The target is an ArnR1-like protein containing a winged helix-turn-helix domain, and the sequence used here may cover only part of it. The binder is an antibody Fv. Every structure and binding effect below is inferred by computation, not observed.

Target sequence: MSRSNRGKYQSIEKILYLANQDKMLNVSVRESEGTDLNNRVNLLLDSNCLEFVKNNGEDKFYKTTKKGKVKLLKMQIKVRKEMGKPTDIHEFELEELLES

Starting Fv: VH: EVQLLESGGGLVRPGGSLRLSCAASEFNFSEAAMVWVRQAPGKGLEWVSAIRGSGGRTYYADSVKSRFTISRDNSKNTLYLQMNSLRAEDTAVYYCARLRFFNGILTLLWGRGTLVTVSS VL: QSVLTQPPSVSAAPGQKVAVSCSGSSSNFGKYSFSWYQQLPGTAPKLLIYDDDERASGIPDRFSGSKSGTSATLGITGLQTGDEADYYCGTVDFSTFRLVFGGGTRLTVL

Modelled complex:
Amino acid sequence: MSRSNRGKYQSIEKILYLANQDKMLNVSVRESEGTDLNNRVNLLLDSNCLEFVKNNGEDKFYKTTKKGKVKLLKMQIKVRKEMGKPTDIHEFELEELLES
Amino acid sequence: EVQLLESGGGLVRPGGSLRLSCAASEFNFSEAAMVWVRQAPGKGLEWVSAIRGSGGRTYYADSVKSRFTISRDNSKNTLYLQMNSLRAEDTAVYYCARLRFFNGILTLLWGRGTLVTVSS
Amino acid sequence: QSVLTQPPSVSAAPGQKVAVSCSGSSSNFGKYSFSWYQQLPGTAPKLLIYDDDERASGIPDRFSGSKSGTSATLGITGLQTGDEADYYCGTVDFSTFRLVFGGGTRLTVL
Repeated sequence: MSRSNRGKYQSIEKILYLANQDKMLNVSVRESEGTDLNNRVNLLLDSNCLEFVKNNGEDKFYKTTKKGKVKLLKMQIKVRKEMGKPTDIHEFELEELLES
Repeated sequence: EVQLLESGGGLVRPGGSLRLSCAASEFNFSEAAMVWVRQAPGKGLEWVSAIRGSGGRTYYADSVKSRFTISRDNSKNTLYLQMNSLRAEDTAVYYCARLRFFNGILTLLWGRGTLVTVSS
Repeated sequence: QSVLTQPPSVSAAPGQKVAVSCSGSSSNFGKYSFSWYQQLPGTAPKLLIYDDDERASGIPDRFSGSKSGTSATLGITGLQTGDEADYYCGTVDFSTFRLVFGGGTRLTVL
């Protein structure tokens, strides 16, 4: 995620990408209510694109749901088509998710 | 981290049968596509078979079609390869591997392999 | 028949560089994402490069990948004796869900 990835993509796409990693998305429990990150996480929880996994006392951990993975892949396909990059893996992964 | 451990290899006569197992840990097995790849002694890698995470779709190389059956038991995190009507040319190290589709990234993570020798 | 052709062997001295090619004949070559695997003697293959040019976790930047026309290339600089291995390119044809590997290239560091 190198292009325009600071503000906007740390919003929805970046959060979904990070939470879909094996280590999941971790958010400090010190993170105050009202931060942009906290608000976007709550939005994605409410839309069932993220789910809460655990709290270890220092961090809350979230992972991307099936719905969130679909949303992420559609965003990635759009960007890669604009760049002329292969989308075969993304399209197949999307097909796999929709058939399950 | 992610671990794949094959077992069930050994010596078998031509025409015989053998069942390979692959125990998986440290990842969500039911969501992962799994493959078998073999390597005859001194030779290159040859894809053998694949199975989607749900187990609903299976795929085979022409060289093994109708003789080999890939399957999985998601409740035991185990992948299987049933090999029937074995031939000398099936002699190889058999690797199981995780074919991961992750954030639009495809990776293949390999087990350590199990040796199958088909000889009279 | 395999559509991915690799030279059987390449060699160079320690500290030098090599390129390993992976050639196909398909007009759709550019639509596939290619990976590279290293197989050290007596071990299982290990992922080096995915998505044509992205290094796997823990792979030093002296390993690089590229793709142009009907050829994918693995580049290795600063050769070390520990780099002696077989190297395979690979891809997936999702229309048939077939994994395809090149024949492999043996790297010797002299």

The site is mostly helical. It takes in Tyr17 and Asn20, then Leu72, Leu73, Gln76 and Arg80, and an acid-rich stretch comprising Asp88, Ile89, His90, Phe92, Glu93, Glu96 and Glu99. Loops contribute Gln21 and Pro86. Binder residues carry H: or L: for the heavy or light chain and are numbered sequentially along each, while unprefixed residues are the target's. Each variant is built on the incumbent, the best design so far, and compared with it.

With H:Arg52 to Glu and L:Phe97 to Leu, affinity is estimated to be far lower than that of the starting design. In CDR-H2, H:Arg52 lies against Phe92 and forms salt bridges with Glu96 and Glu99, while L:Phe97 in CDR-L3 also rests on Phe92. The variant cannot be placed reliably on the target. Repulsion between glutamates is a plausible cause, although the swaps are not separated here.

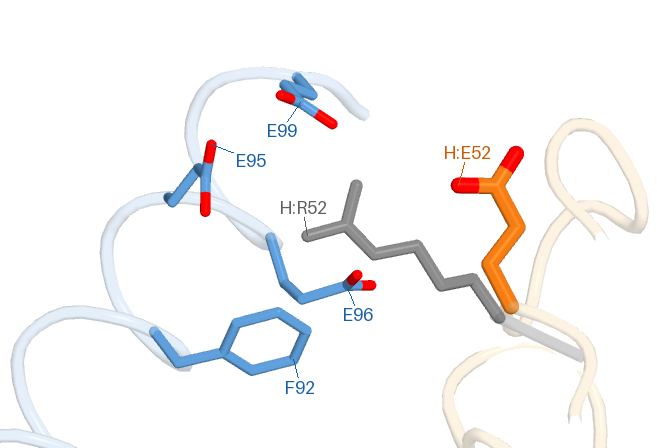
H:Arg52 to Glu, overlaid on the earlier design's pose near Phe92, Glu96 and Glu99, with the old side chain gray, the new one orange and target residues blue. These views use one predicted model apiece and draw its polar contacts as dashes; only those that persist from model to model count as bonds in the text.

In the H:Ala33 to Asn variant, predicted recognition of the target improves. This CDR-H1 alanine has no steady contact, whereas the longer, polar asparagine just reaches Glu96. An amide suits a carboxylate neighbor, but so light a touch explains little, especially as H:Arg57 loses its salt bridge with Glu99. The variant becomes the incumbent.

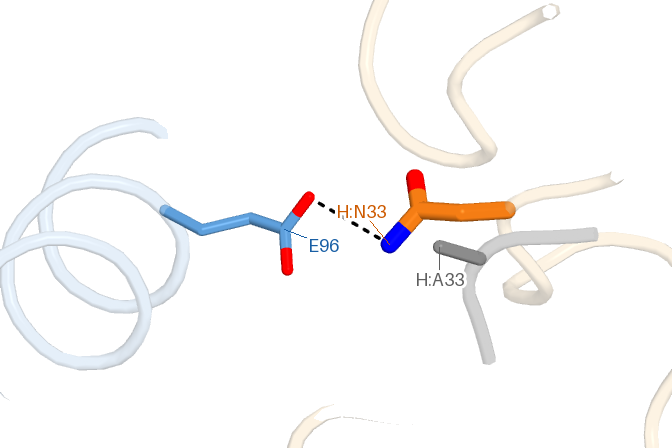
H:Ala33 to Asn, shown with Glu96.

H:Asn33 to His with L:Phe94 to His likely makes a looser binder. H:His33 grazes Glu93 instead of Glu96. In CDR-L3, L:Phe94 covers Asp88, Ile89 and Phe92; histidine hydrogen-bonds to Asp88 but leaves Ile89. New salt bridges appear elsewhere, yet H:Gly104 loses its backbone bond to Glu93 and L:Ser33 its bonds to Asp88. Either swap could be responsible, and neither is kept.

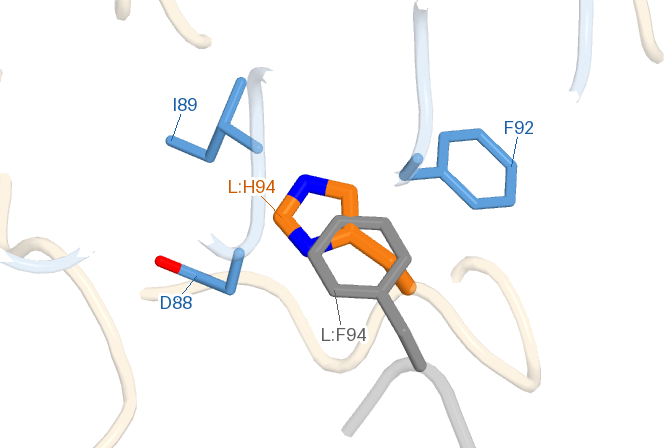
L:Phe94 to His, shown with Asp88, Ile89 and Phe92.

For H:Ser54 to Thr with H:Arg100 to Lys, estimated affinity is close to the incumbent's. The CDR-H2 threonine brushes the target's Ser100, where the serine had no steady partner. In CDR-H3, lysine drops the arginine's salt bridge with Asp22, and H:Asn103 loses its bond to the Tyr17 backbone. That salt bridge seems dispensable, unless the swaps offset each other. The incumbent stays.

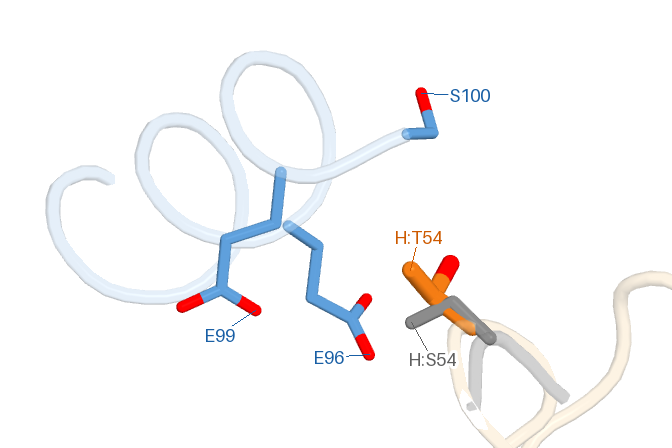
H:Ser54 to Thr, shown with Glu96, Glu99 and Ser100 of the target.

In the H:Asn103 to Arg variant, modelled recognition is far poorer. This CDR-H3 asparagine nestles against Tyr17 and Asn20, hydrogen-bonding to the backbone of the former and to Asn20 itself. With arginine, no dependable binding arrangement emerges. A compact, neutral amide apparently fits where a long cation does not, despite the acidic surface elsewhere. The swap is dropped.

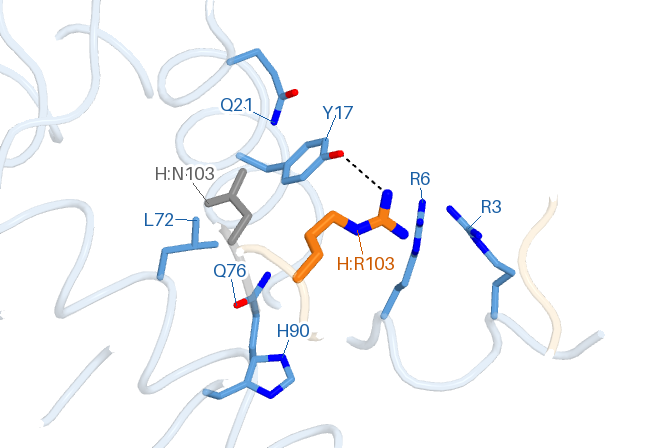
H:Asn103 to Arg, shown with target residues including Tyr17, Gln21, Leu72, Gln76 and His90.

H:Thr58 to Ile with H:Phe102 to His is predicted to give a tighter binder. Position 58 in CDR-H2 has no steady target contact before or after. In CDR-H3, H:Phe102 lies on Asn20 and Gln21; histidine stays on Asn20 and hydrogen-bonds to its backbone. The imidazole suits this polar edge, but the gain cannot be assigned to either swap alone. Both enter the incumbent.

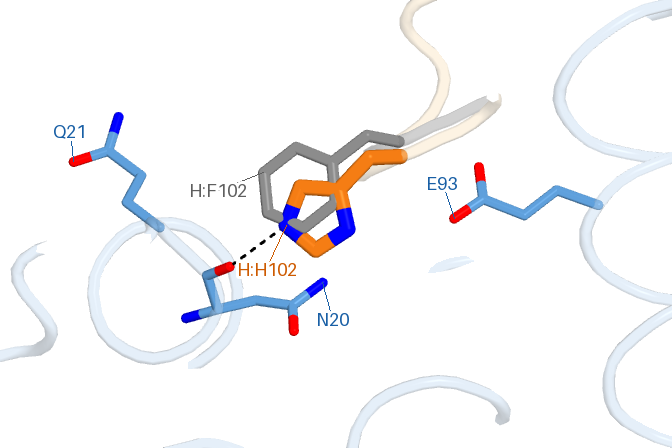
H:Phe102 to His, shown with Asn20, Gln21 and Glu93.

The affinity of the variant with L:Phe94 to Val and L:Phe97 to Tyr is estimated to be lower than the incumbent's. Valine retains Phe92 but no longer reaches Asp88 or Ile89. Tyrosine sits on Phe92 as phenylalanine did, while H:Arg52 slips off that ring. Thinner coverage of the nonpolar patch may explain the decline, though the added hydroxyl could contribute. Both phenylalanines stay.

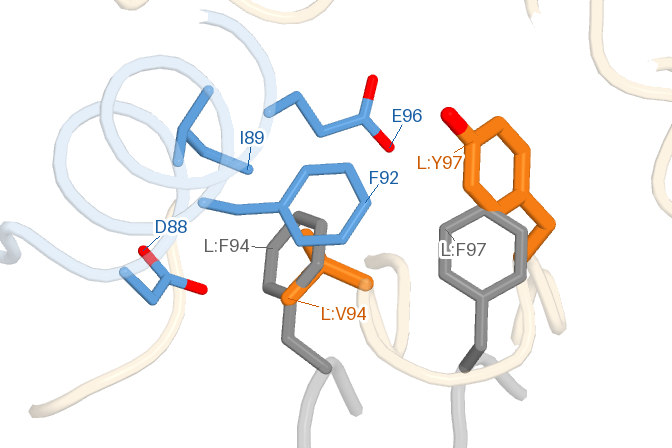
L:Phe94 to Val and L:Phe97 to Tyr, shown with Asp88, Ile89, Phe92 and Glu96.

With H:Gly55 to Asn, computed recognition is better than in the incumbent. Glycine makes no steady contact from CDR-H2, whereas asparagine donates a hydrogen bond to Glu99. Neighboring H:Ser54 now bonds to Glu99 too, and H:Phe101 gains contact with Ile89, although L:Ser33 releases Asp88. Supplying donors to the glutamate plausibly outweighs that loss. The swap is carried forward.

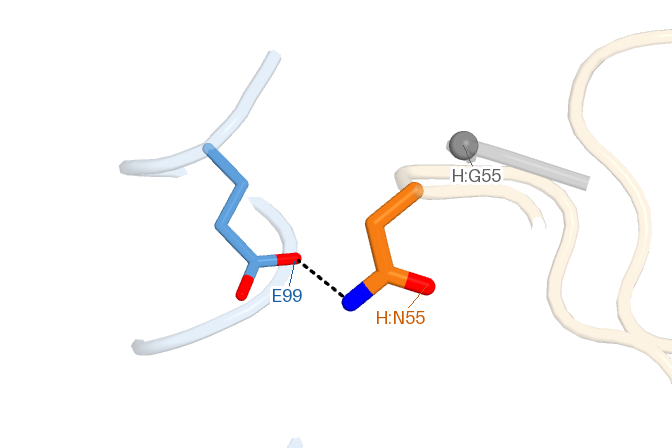
H:Gly55 to Asn, shown with Glu99.

L:Asp51 to Arg likely leaves the binder neither tighter nor looser. The CDR-L2 aspartate forms a salt bridge with Arg80. Arginine instead puts like charges close together, but hydrogen-bonds to His90, and L:Ser33 regains Asp88. These gains may compensate, or the salt bridge may simply be worth little. The incumbent keeps aspartate.

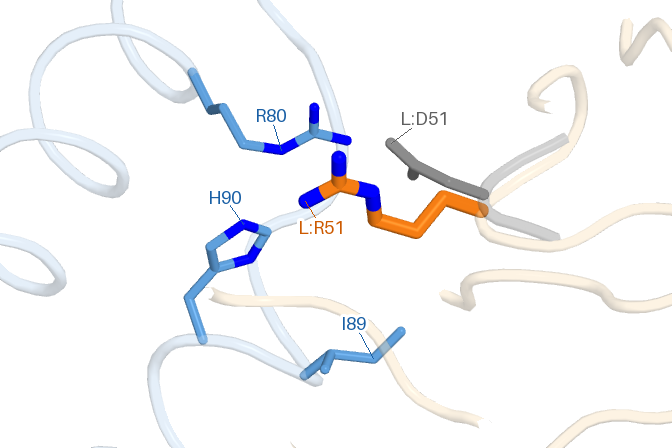
L:Asp51 to Arg, shown with Arg80, Ile89 and His90.

For L:Phe94 to Tyr, estimated affinity is about level with the incumbent's. Tyrosine still covers Asp88 and Phe92 but gives up Ile89, while L:Ser33 bonds to Asp88. Since histidine and valine also left Ile89, that contact alone is unlikely to explain their variants' poorer showing. A full-sized aromatic ring may matter more. The swap is not adopted.

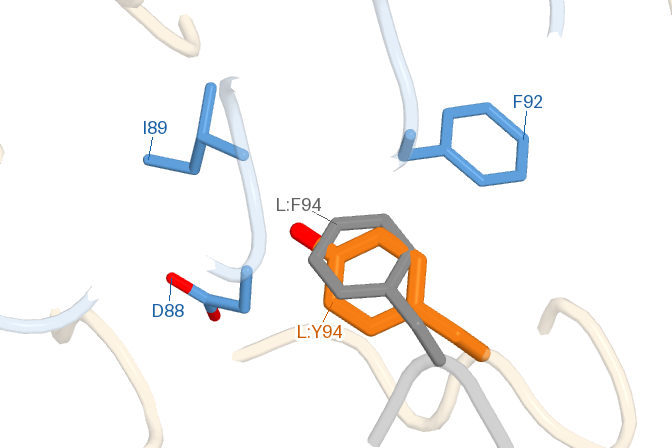
L:Phe94 to Tyr, shown with Asp88, Ile89 and Phe92.

In the variant with H:Arg52 to Lys and L:Asn28 to Asp, predicted recognition is poorer. Lysine preserves the Phe92 contact and the Glu99 salt bridge but loses Glu96. Position 28 in CDR-L1 has no steady contact in either form. Arginine's broad guanidinium group probably spans the glutamates better, though the added negative charge on the light chain may also count. Both swaps are discarded.

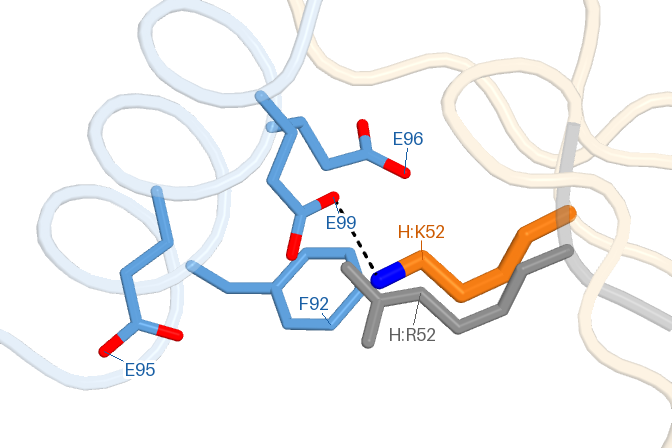
H:Arg52 to Lys, shown with Phe92, Glu95, Glu96 and Glu99.

L:Phe97 to Leu, on its own, likely loosens binding. Leucine still meets Phe92, but the surroundings shift: H:Arg52 trades Glu96 for Glu95, H:Phe101 leaves Glu93, and H:Asn103 loses its backbone bond to Gln76. New contacts from L:Ser33 appear insufficient to compensate. The flat ring may help hold the Fv in register on this helix, and phenylalanine is retained.

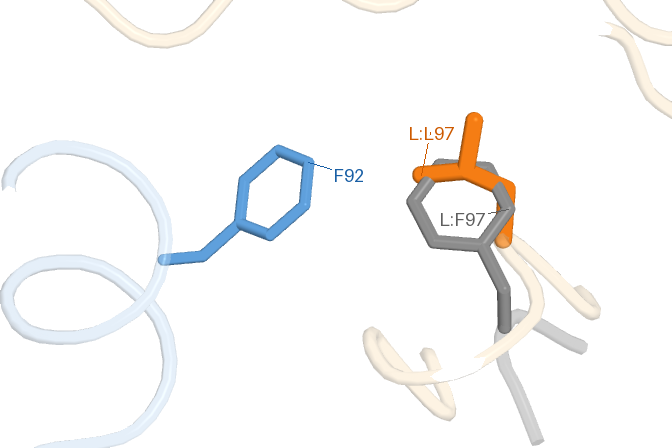
L:Phe97 to Leu, shown with Phe92.

With H:Gly104 to Ile and L:Asp51 to Tyr, estimated affinity falls far below the incumbent's. In CDR-H3, the glycine backbone hydrogen-bonds to His90 and Glu93; isoleucine merely presses against His90. Tyrosine replaces the Arg80 salt bridge with broad packing from Arg80 to His90 and new hydrogen bonds, yet H:Asn103 loses its bonds to Tyr17 and Asn20. Crowding at position 104 may displace the loop, though the tyrosine could share the blame. Neither swap is kept.

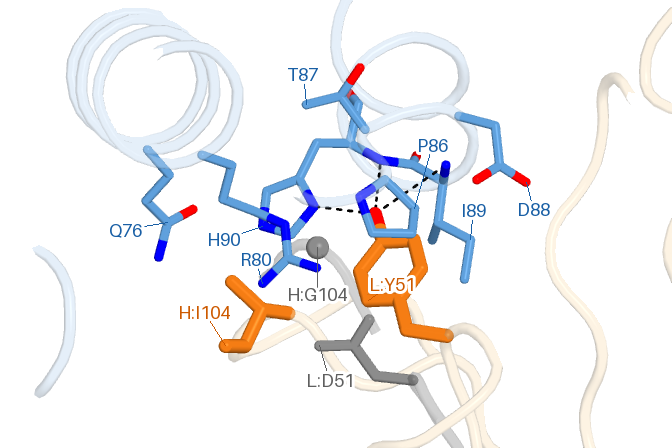
H:Gly104 to Ile and L:Asp51 to Tyr, shown with target residues including Arg80, Pro86, Ile89 and His90.

In the H:His102 to Leu variant, modelled recognition about equals the incumbent's. Leucine lies on Asn20 without bonding to its backbone, while H:Ser54 gains a bond to Glu96 and H:Asn103 touches Leu72. The histidine's hydrogen bond therefore looks replaceable, which cautions against crediting it with the earlier gain. Histidine remains.

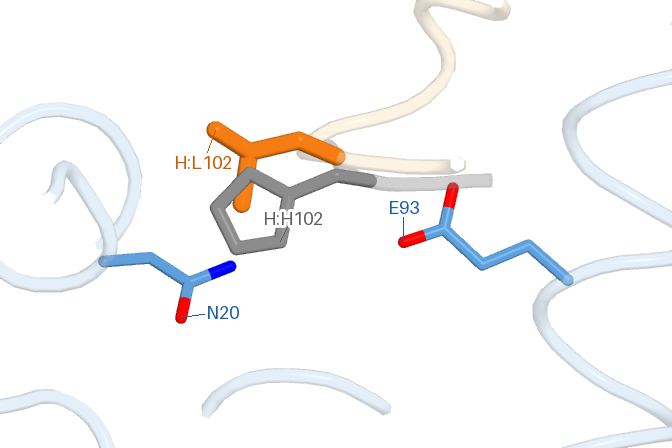
H:His102 to Leu, shown with Asn20 and Glu93.

H:Ile105 to Asp is expected to make a looser binder. This CDR-H3 isoleucine only skims Tyr17, Ile89 and Glu93. Aspartate adds a hydrogen bond to Tyr17, but adjacent H:Gly104 loses its backbone bond to His90. A carboxylate near Glu93 and nonpolar Ile89 probably costs more than the new bond returns, and the incumbent stands.

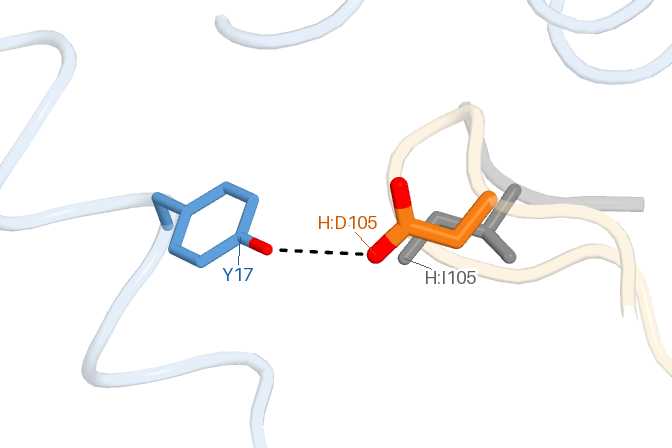
H:Ile105 to Asp, shown with Tyr17.

For H:Gly104 to Leu with L:Phe97 to Leu, affinity is estimated to be far lower than the incumbent's. H:Leu104 packs against Tyr17 and Gln76, forfeiting the backbone bonds to His90 and Glu93. L:Leu97 stays on Phe92, but H:Phe101 comes off it and H:Leu106 leaves Ile89. The drop exceeds that for the light-chain swap alone, suggesting that bulk at position 104 adds its own penalty. Both are rejected.

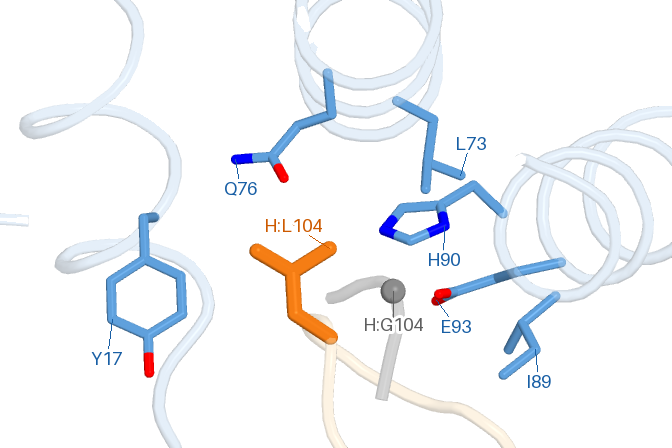
H:Gly104 to Leu, shown with target residues including Tyr17, Gln76, His90 and Glu93.

With H:Arg52 to Glu alone, predicted recognition is far poorer than in the incumbent. The arginine's packing on Phe92 and salt bridges with Glu96 and Glu99 give way to a complex that cannot be modelled with confidence. Here the charge reversal suffices without any light-chain swap, presumably because it sets an acid against an acidic helix face. Arginine stays.

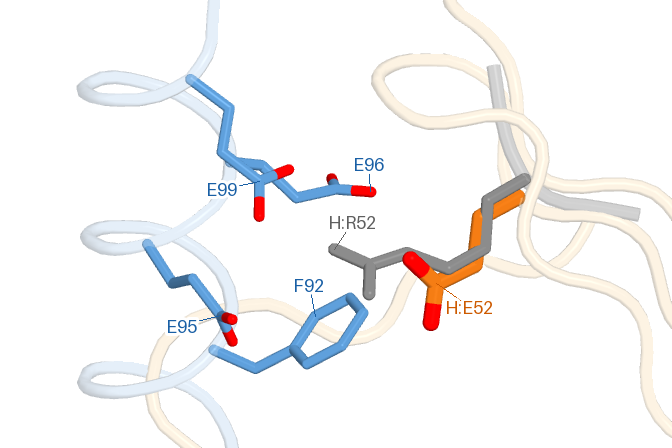
H:Arg52 to Glu, overlaid on the earlier design's pose near Phe92, Glu95, Glu96 and Glu99.

The best design overall carries H:Ala33 to Asn, H:Gly55 to Asn, H:Thr58 to Ile and H:Phe102 to His, with the light chain unchanged. It is predicted to bind far better than the start, and its interface is confidently modelled, with H:Asn33 now hydrogen-bonded to Glu96.

Final Fv: VH: EVQLLESGGGLVRPGGSLRLSCAASEFNFSEANMVWVRQAPGKGLEWVSAIRGSNGRIYYADSVKSRFTISRDNSKNTLYLQMNSLRAEDTAVYYCARLRFHNGILTLLWGRGTLVTVSS VL: QSVLTQPPSVSAAPGQKVAVSCSGSSSNFGKYSFSWYQQLPGTAPKLLIYDDDERASGIPDRFSGSKSGTSATLGITGLQTGDEADYYCGTVDFSTFRLVFGGGTRLTVL

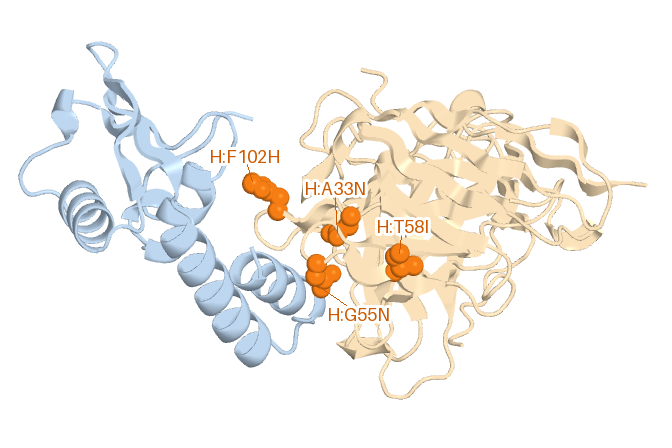
The final complex, with the target pale blue, the binder pale orange and side chains that differ from the start as orange spheres.

The predictions favor a binder that meets Glu96 and Glu99 with arginine at H:52, supported by neutral hydrogen-bond donors at H:33, H:54 and H:55. Around Ile89 and Phe92, they favor phenylalanine at L:97 and phenylalanine or tyrosine at L:94, alongside H:Phe101 and H:Leu106, which pack there but are never varied. CDR-H3 fares best with a compact amide at H:103 against Tyr17 and Asn20, glycine at H:104 so that the backbone can reach His90 and Glu93, and a nonpolar residue at H:105. Positions H:102 and L:51 appear more forgiving. The changes to avoid are acids at H:52 or H:105, arginine at H:103, bulk at H:104 and aliphatic replacements for the CDR-L3 rings. Added contacts are not expected to help when they come at the cost of the hydrogen bonds that seat CDR-H3.